User: Here are a target, a STAS/SEC14 domain-containing protein from Hymenobacteraceae, and a 91-residue minibinder.

Target: MVILKNWLITISYEPADDIMFAKLPNVEEFGARELKHALEVVSENVVSYVVKNLLLDSSDVSVVKMEDRVYHATVKDFILKLTSTQLERLARLNNSIQNLESRAVSTVTEIFHQENSKIQFRAFNDKEAAMDWLRTPKFTDPL

Starting design: SSEEEEEDRKRLELAEKYLRELRRNPEKAEKLVNKIMQKLGILVEGNPELQAQYAEVSRKMLRYLANENNVEAMYRILKPFIEKVREALSQ

Predicted structure:
């Protein structure tokens, strides 16, 4: 079910699977603030719907022109917000036109590790593979 | 801050560039209107009057994009709104 659609972001939520899907904007030109705004909207909806599984579609996102420092700060703010939520898994769909940006995956992975976050993160090139992972009941055992 | 004012000015220039491209490239209307509306959405932050107008413009753009023959109608709405945003940034 689509719960939000505007010029920056499309968000849908499937309660049966407890999966939120968010399509991030194409931000090729001077788009750091647009990306930040889109990610803030995603995090607000993760909170509002108490989402456990999030699929971020970054397939149209090109951050080649964005400075590493700006990109890192933007992603860090987002991950920190998510860490305070009930989110358990984050799947990222990589940019399908420009091969996987290793910066994006390594930045997210590094931040989750530094924050000792409970959130499991994986990057995918295929949407169905990402959906399969998010549907699989393999979350942490209580120790 | 003067850095945010410079960024907003550049963002507005991009919206104006995309508007010129819209008239010259009607087959790219969905892409170009999307880019224009993304830039304008950021520019109207903090201005409730412009945000209300942006919401009305947004509804009209969605309606016209469902009908691909209305590029000129979209241009006639977007151009004056961009000029209003330009005026607001000058203050």
């Amino acid at each position: 079910m689509v719960i939000l659609k505007n010029w920056l972001i499309t968000i849908s939520y499937e309660p049966a699977d407890d999966i939120m899907f968010a399509k991030l904007p194409n931000v090729e030109e001077f788009g750091a603030r647009e990306l930040k705004h889109a990610l803030e909207v995603v995090s607000e909806n993760v909170v509002s719907y108490v989402v456990k599984n999030l699929l971020l579609d970054s397939s149209d996102v090109s951050v080649v022109k964005m400075e590493d420092r700006v990109y890192h700060a933007t992603v860090k703010d987002f991950i920190l917000k998510l860490t305070s939520t009930q989110l358990e898994r984050l799947a990222r769909l990589n940019n399908s036109i420009q091969n996987l940006e290793s910066r994006a995956v390594s930045t997210v992975t590094e931040i989750f590790h530094q924050e000792n976050s409970k959130i499991q993160f994986r990057a995918f090139n295929d949407k169905e593979a990402a959906m399969d992972w998010l549907r699989t009941p393999k979350f942490t055992d209580p120790l | 801050s003067s850095e945010e004012e410079e960024e907003d000015r550049k963002r507005l220039e991009l919206a104006e560039k995309y508007l010129r491209e819209l008239r010259r490239n009607p087959e790219k209307a969905e892409k170009l209107v999307n880019k224009i509306m993304q830039k304008l959405g950021i520019l109207v932050e903090g201005n409730p009057e412009l945000q209300a107008q942006y919401a009305e413009v947004s509804r009209k753009m969605l309606r016209y994009l469902a009908n691909e023959n209305n590029v000129e109608a979209m241009y006639r709405i977007l151009k004056p709104f961009i000029e209003k945003v330009r005026e607001a940034l000058s203050q």

How does the design sit on the target?

Advisor: The binder's second and third helices surround the target's loop residue W7, using V33, N34, M37, Q38, S58, M61, L62 and L65. Its first helix runs along the target's E29, F30 and R33, while binder K39 and I42 reach toward the target helix bearing R33, E34 and H37. All the structures and binding outcomes here are computed, not measured.

User: Is K39I a predicted improvement over the starting design?

Advisor: No, it's a large step backward, and the starting design remains the current lead. Binder K39 hydrogen-bonds to the backbone of target E29 and F30 and forms a salt bridge with E34. Isoleucine can do neither, which may explain why the variant has no reliably modelled placement.

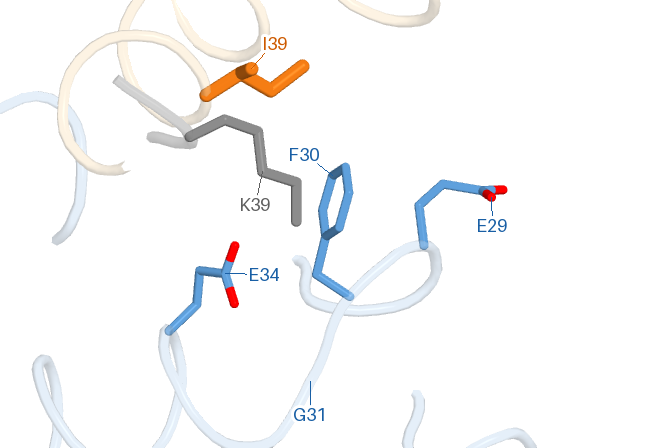
K39I near target E29, F30 and E34, with the old side chain gray, the new one orange and target residues blue. Each close-up shows one of several predicted models, with close polar atoms joined by dashes; the text goes by what most predictions agree on, which may be fewer bonds.

User: What does Q38F do to the modelled strength of the complex?

Advisor: It weakens it, so the mutation is dropped. Binder Q38 rests against target W7 and L8 and hydrogen-bonds to the W7 backbone. The variant's pose is uncertain, but a rigid ring may fit this space poorly.

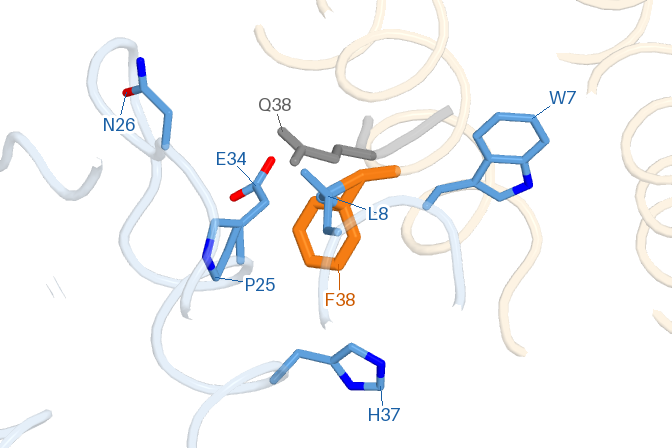
Q38F near target W7, L8 and E34.

User: Is E7F+L14K+M37I expected to increase affinity?

Advisor: No, a large decrease is expected, and none is kept. In the current lead, binder E7 touches target F30, L14 touches E29 and M37 touches W7. With three mutations and no dependable pose, this variant cannot show which is responsible.

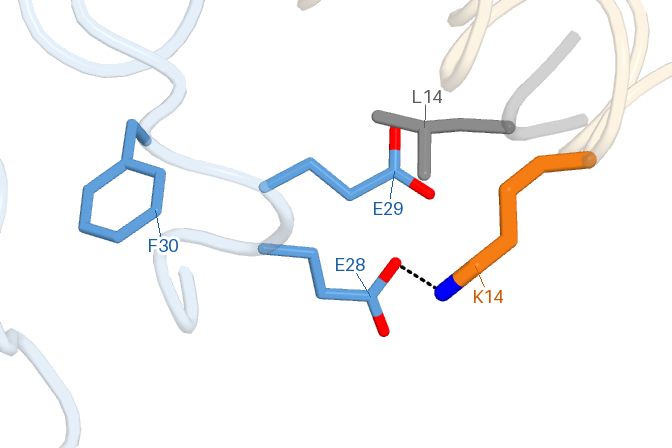
L14K near target E28, E29 and F30.

User: Is Q38V bad news for predicted binding?

Advisor: No, it's good news, and this becomes the current lead. Valine gives up the hydrogen bond to the target's W7 backbone, but stays against W7 and L8 and also touches E34. That bond seems dispensable, and a compact side chain may settle here more easily than a ring.

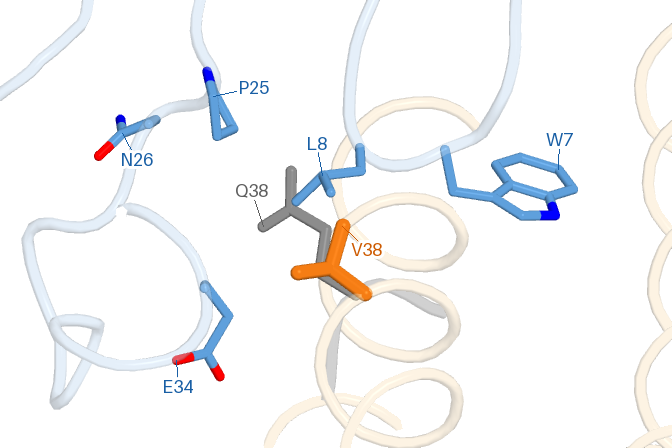
Q38V near target W7, L8 and E34.

User: Does M37I alone improve on the current lead in the predictions?

Advisor: No, it's a big step backward and is discarded. Binder M37 lies against target W7, and with isoleucine the complex cannot be placed with confidence. Flexible methionine probably follows the tryptophan ring better than a branched side chain. This mutation could be enough to explain the loss with E7F+L14K+M37I.

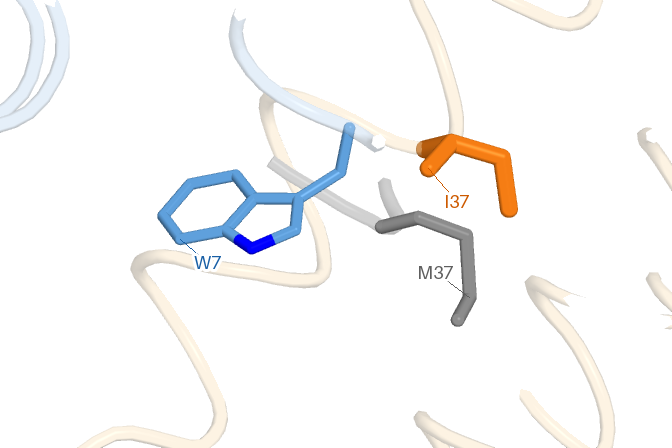
M37I beside target W7.

User: How does Y18N+E45K+L62F affect the computed strength of the complex?

Advisor: It weakens it, so the current lead stands. Binder N18 loses tyrosine's hydrogen bond to target E29, and K45 trades a salt bridge with R33 for a hydrogen bond to H37. F62 reaches beyond target W7 to K5 and N6, and binder K31 pairs with E28, but the first helix loses contacts with E29 and F30. Those losses may outweigh the gains, though no single mutation can be blamed.

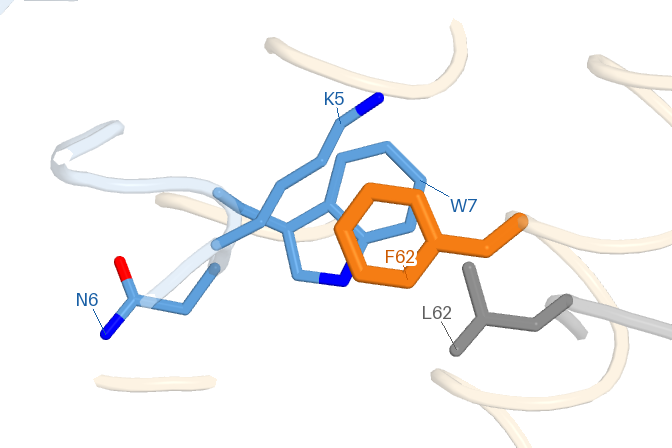
L62F near target K5, N6 and W7.

User: Should we expect higher affinity from G41M?

Advisor: Yes, an increase is expected, and it joins Q38V in the current lead. Binder G41, in the second helix, has no lasting contact with the target, whereas methionine reaches target L8. It plausibly buries more nonpolar surface, and it also suits a helix better than glycine.

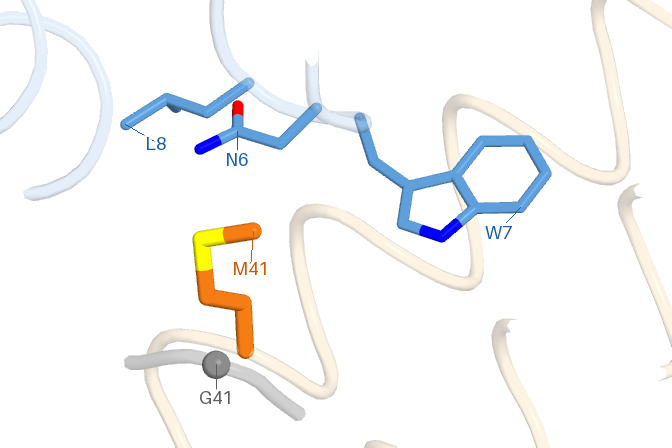
G41M near target N6, W7 and L8.

User: Is E4D+V38R+K39L bad news for modelled binding?

Advisor: Yes, it's bad news, and all three are left behind. Binder position 4 stays off the interface. R38 adds contact with target F30 and a hydrogen bond to the N26 backbone, and M41 reaches N6 and W7. But L39 only touches F30, giving up lysine's backbone bonds and salt bridge, while binder K10 and N34 also lose interactions. Given K39I, the missing lysine is the likeliest cause, though it isn't isolated here.

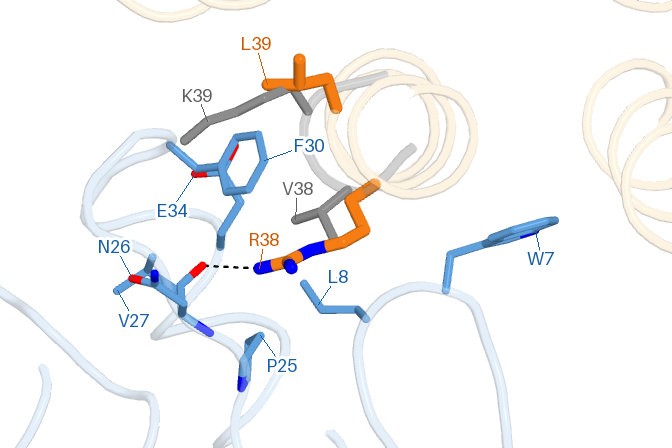
V38R+K39L near target W7, L8, N26, F30 and E34.

User: Is S58V a predicted improvement on the current lead?

Advisor: No, it's far worse and isn't kept. Binder S58, in the third helix, touches target W7 and hydrogen-bonds to it. The variant has no trustworthy pose, but valine removes the hydroxyl and adds bulk, and either could unsettle the tryptophan.

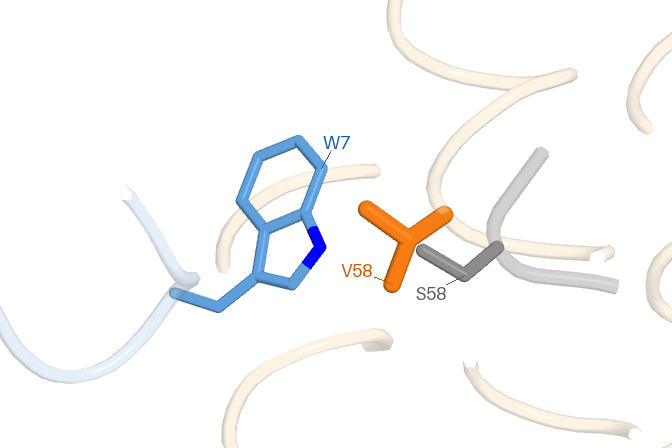
S58V beside target W7.

User: With M41 present, what does M37I do to the predicted strength of the complex?

Advisor: It weakens it greatly, so M37 stays. Here isoleucine is modelled still touching target W7, while binder K35 gains contact with V27 and K10 loses F30. These small shifts don't explain so large a drop, but merely touching W7 appears insufficient.

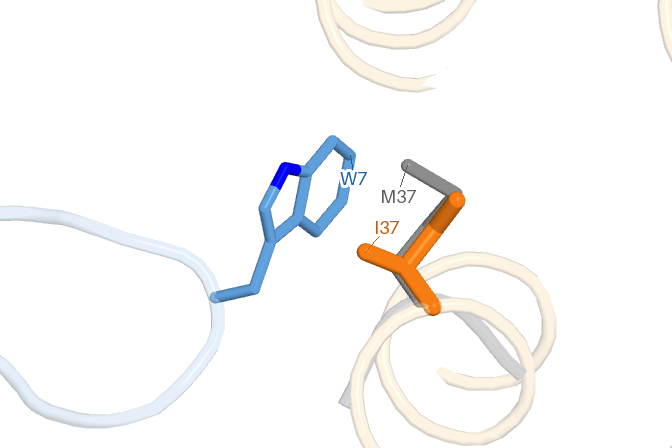
M37I next to target W7.

User: Is R11Y expected to raise affinity?

Advisor: Yes, a rise is expected, and this is now the current lead. Binder R11 touches target F30 and pairs with E34, but sits near the likewise positive R33. Tyrosine lies against R33 and E34 and hydrogen-bonds to E34, probably relieving repulsion while keeping a polar link. Binder M41 also gains target N6, W7 and H37, although binder K10 loses F30 and E45 loses its salt bridge with R33.

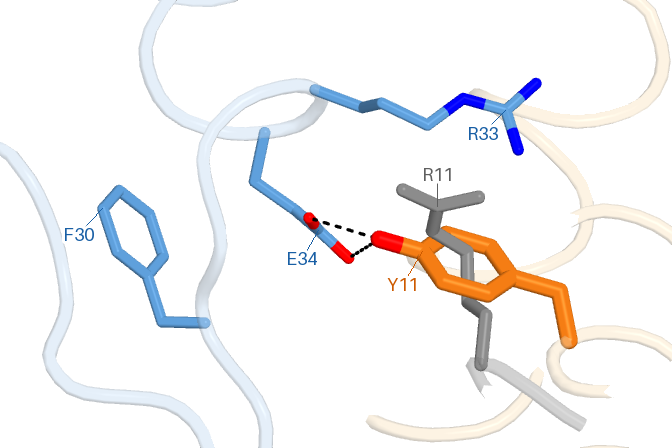
R11Y near target F30, R33 and E34.

User: Is L62E bad news for computed binding?

Advisor: It's neither good nor bad, so the current lead is unchanged. Glutamate touches target W7 as leucine does, and binder M41 slips away from H37. Tolerance of a charge suggests that position 62 is partly exposed to solvent.

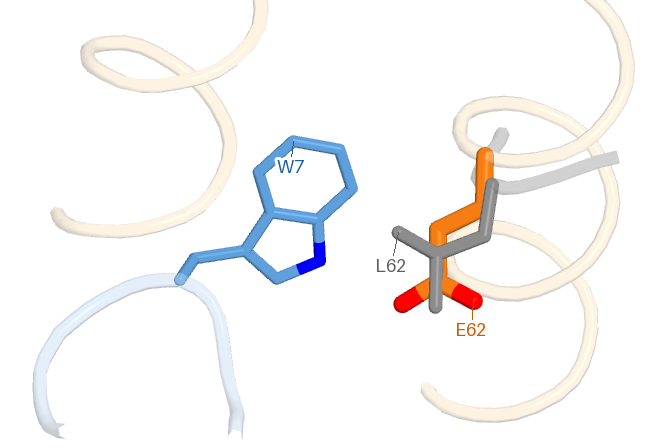
L62E beside target W7.

User: Does E7D beat the current lead in the predictions?

Advisor: No, it's on par and isn't adopted. Binder E7 only grazes target R33, and aspartate makes fuller contact. The charge is the same and no salt bridge appears, so there may be little to gain.

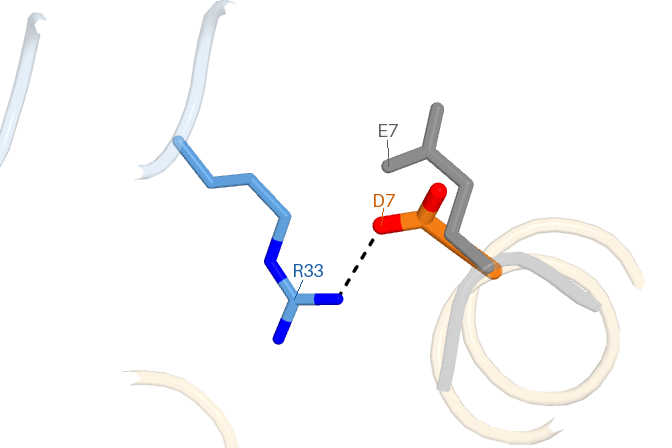
E7D beside target R33.

User: What does V38R alone do to the modelled strength of the complex?

Advisor: Nothing notable, so valine stays. Arginine keeps contact with target W7 and L8, hydrogen-bonds to the N26 backbone and forms a salt bridge with E34. The first helix gains contacts with F30, but binder Y11 loses its bond to E34, K35 its pairing with E28, and M41 its contact with H37. These may cancel out, and the result adds to the suspicion on K39L in the earlier combination.

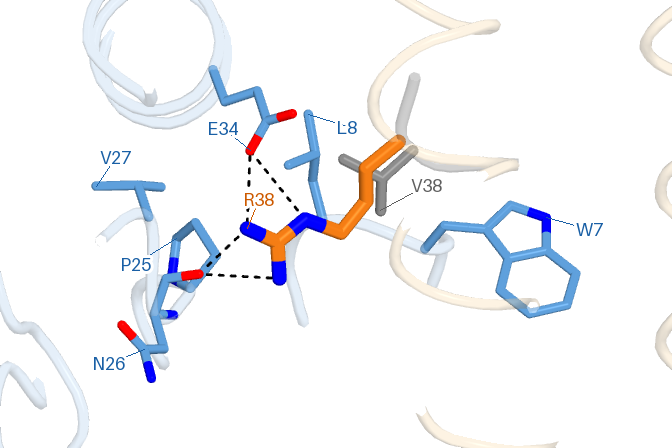
V38R near target W7, L8, N26 and E34.

User: Is N34Q+V38Q+L62E expected to increase affinity?

Advisor: Yes, an increase is expected, and all three enter the current lead. Binder Q34 keeps asparagine's hydrogen bond to the target's W7 backbone, and E62 still touches W7. The restored Q38 lies against W7 and L8, now hydrogen-bonding to the N26 backbone and to E34. Binder Y11 gains bonds to the backbone of F30 and R33, while K35 and M41 lose some contacts.

The richer hydrogen bonding may explain the gain, but no one mutation earns the credit. Since valine beats glutamine in the starting design, the preference at 38 may depend on its neighbors.

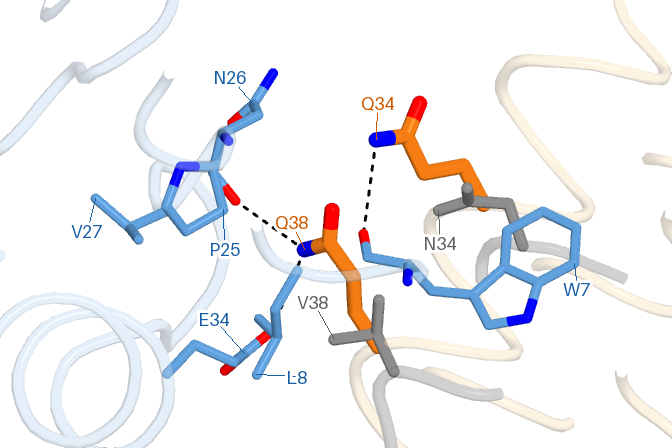
V38Q+N34Q near target W7, L8, N26 and E34.

User: Does Q34I spell trouble for predicted binding?

Advisor: No, it neither helps nor hurts, and glutamine stays. Isoleucine keeps contact with target W7 but loses the backbone hydrogen bond. Binder M41, Y54 and S58 gain contact with W7, while K17 loses its salt bridge with E29. Closer packing around the ring may compensate.

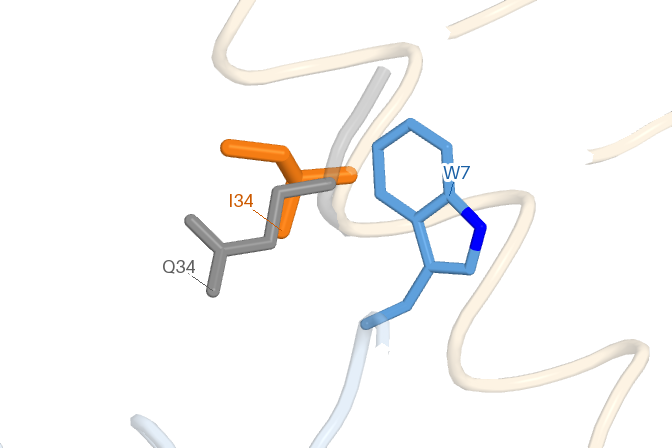
Q34I beside target W7.

User: Is I42Q a computed improvement over the current lead?

Advisor: No, it's a large step backward and is dropped. Binder I42 nestles against R33, E34 and H37 on the target's helix, and the variant has no reliable pose. Although those residues are polar, their carbon portions probably form a surface better suited to a hydrophobic partner.

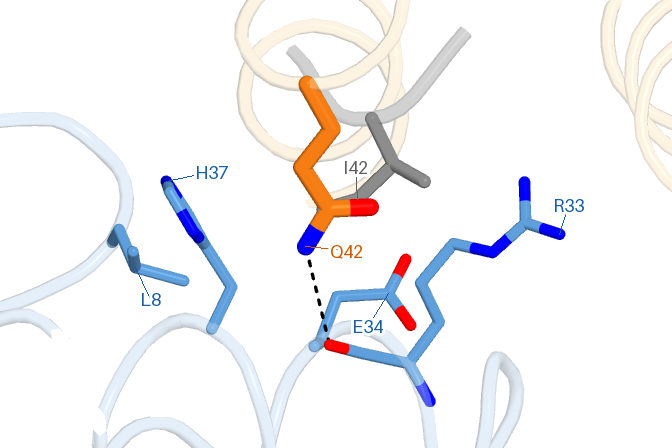
I42Q near target L8, R33, E34 and H37.

User: How does E62V change the predicted strength of the complex?

Advisor: Hardly at all, so glutamate stays. Valine still touches target W7, and binder Y11 loses its bond to the R33 backbone. With leucine, glutamate and valine performing alike, this position looks permissive.

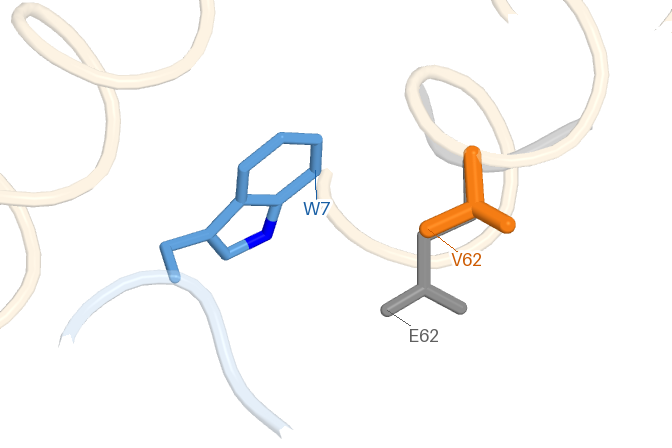
E62V beside target W7.

User: Which design comes out best overall?

Advisor: The one carrying R11Y+N34Q+G41M+L62E, with position 38 back at its original glutamine. It is predicted to bind far better than the start, and its interface is modelled with confidence.

Final design: SSEEEEEDRKYLELAEKYLRELRRNPEKAEKLVQKIMQKLMILVEGNPELQAQYAEVSRKMERYLANENNVEAMYRILKPFIEKVREALSQ

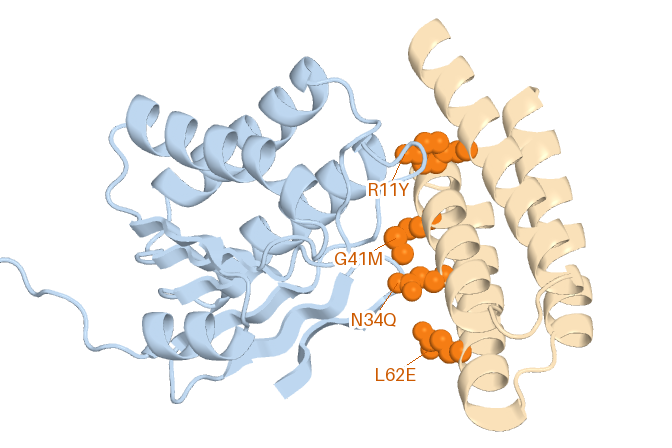
The whole final complex, with the target pale blue, the binder pale orange and side chains that differ from the start as orange spheres.

User: What does this target want from a binder?

Advisor: The predictions favor a fitted pocket around target W7, with flexible methionine at binder position 37, small polar serine at 58 and a methionine at 41 reaching target L8. They also favor lysine at binder 39, to engage the target's E29 and F30 backbone and E34, and hydrophobic isoleucine at 42, against R33, E34 and H37. At binder 11, tyrosine is preferred to a positive charge beside target R33. Binder Y18 and its bond to E29 seem worth keeping, though that evidence comes only from a combined variant.

There is more freedom at binder positions 34 and 62, and position 38 accepts valine, glutamine or arginine, depending on context. The predictions argue against isoleucine at 37, valine at 58, phenylalanine at 38, a nonpolar replacement for K39 and glutamine in place of I42.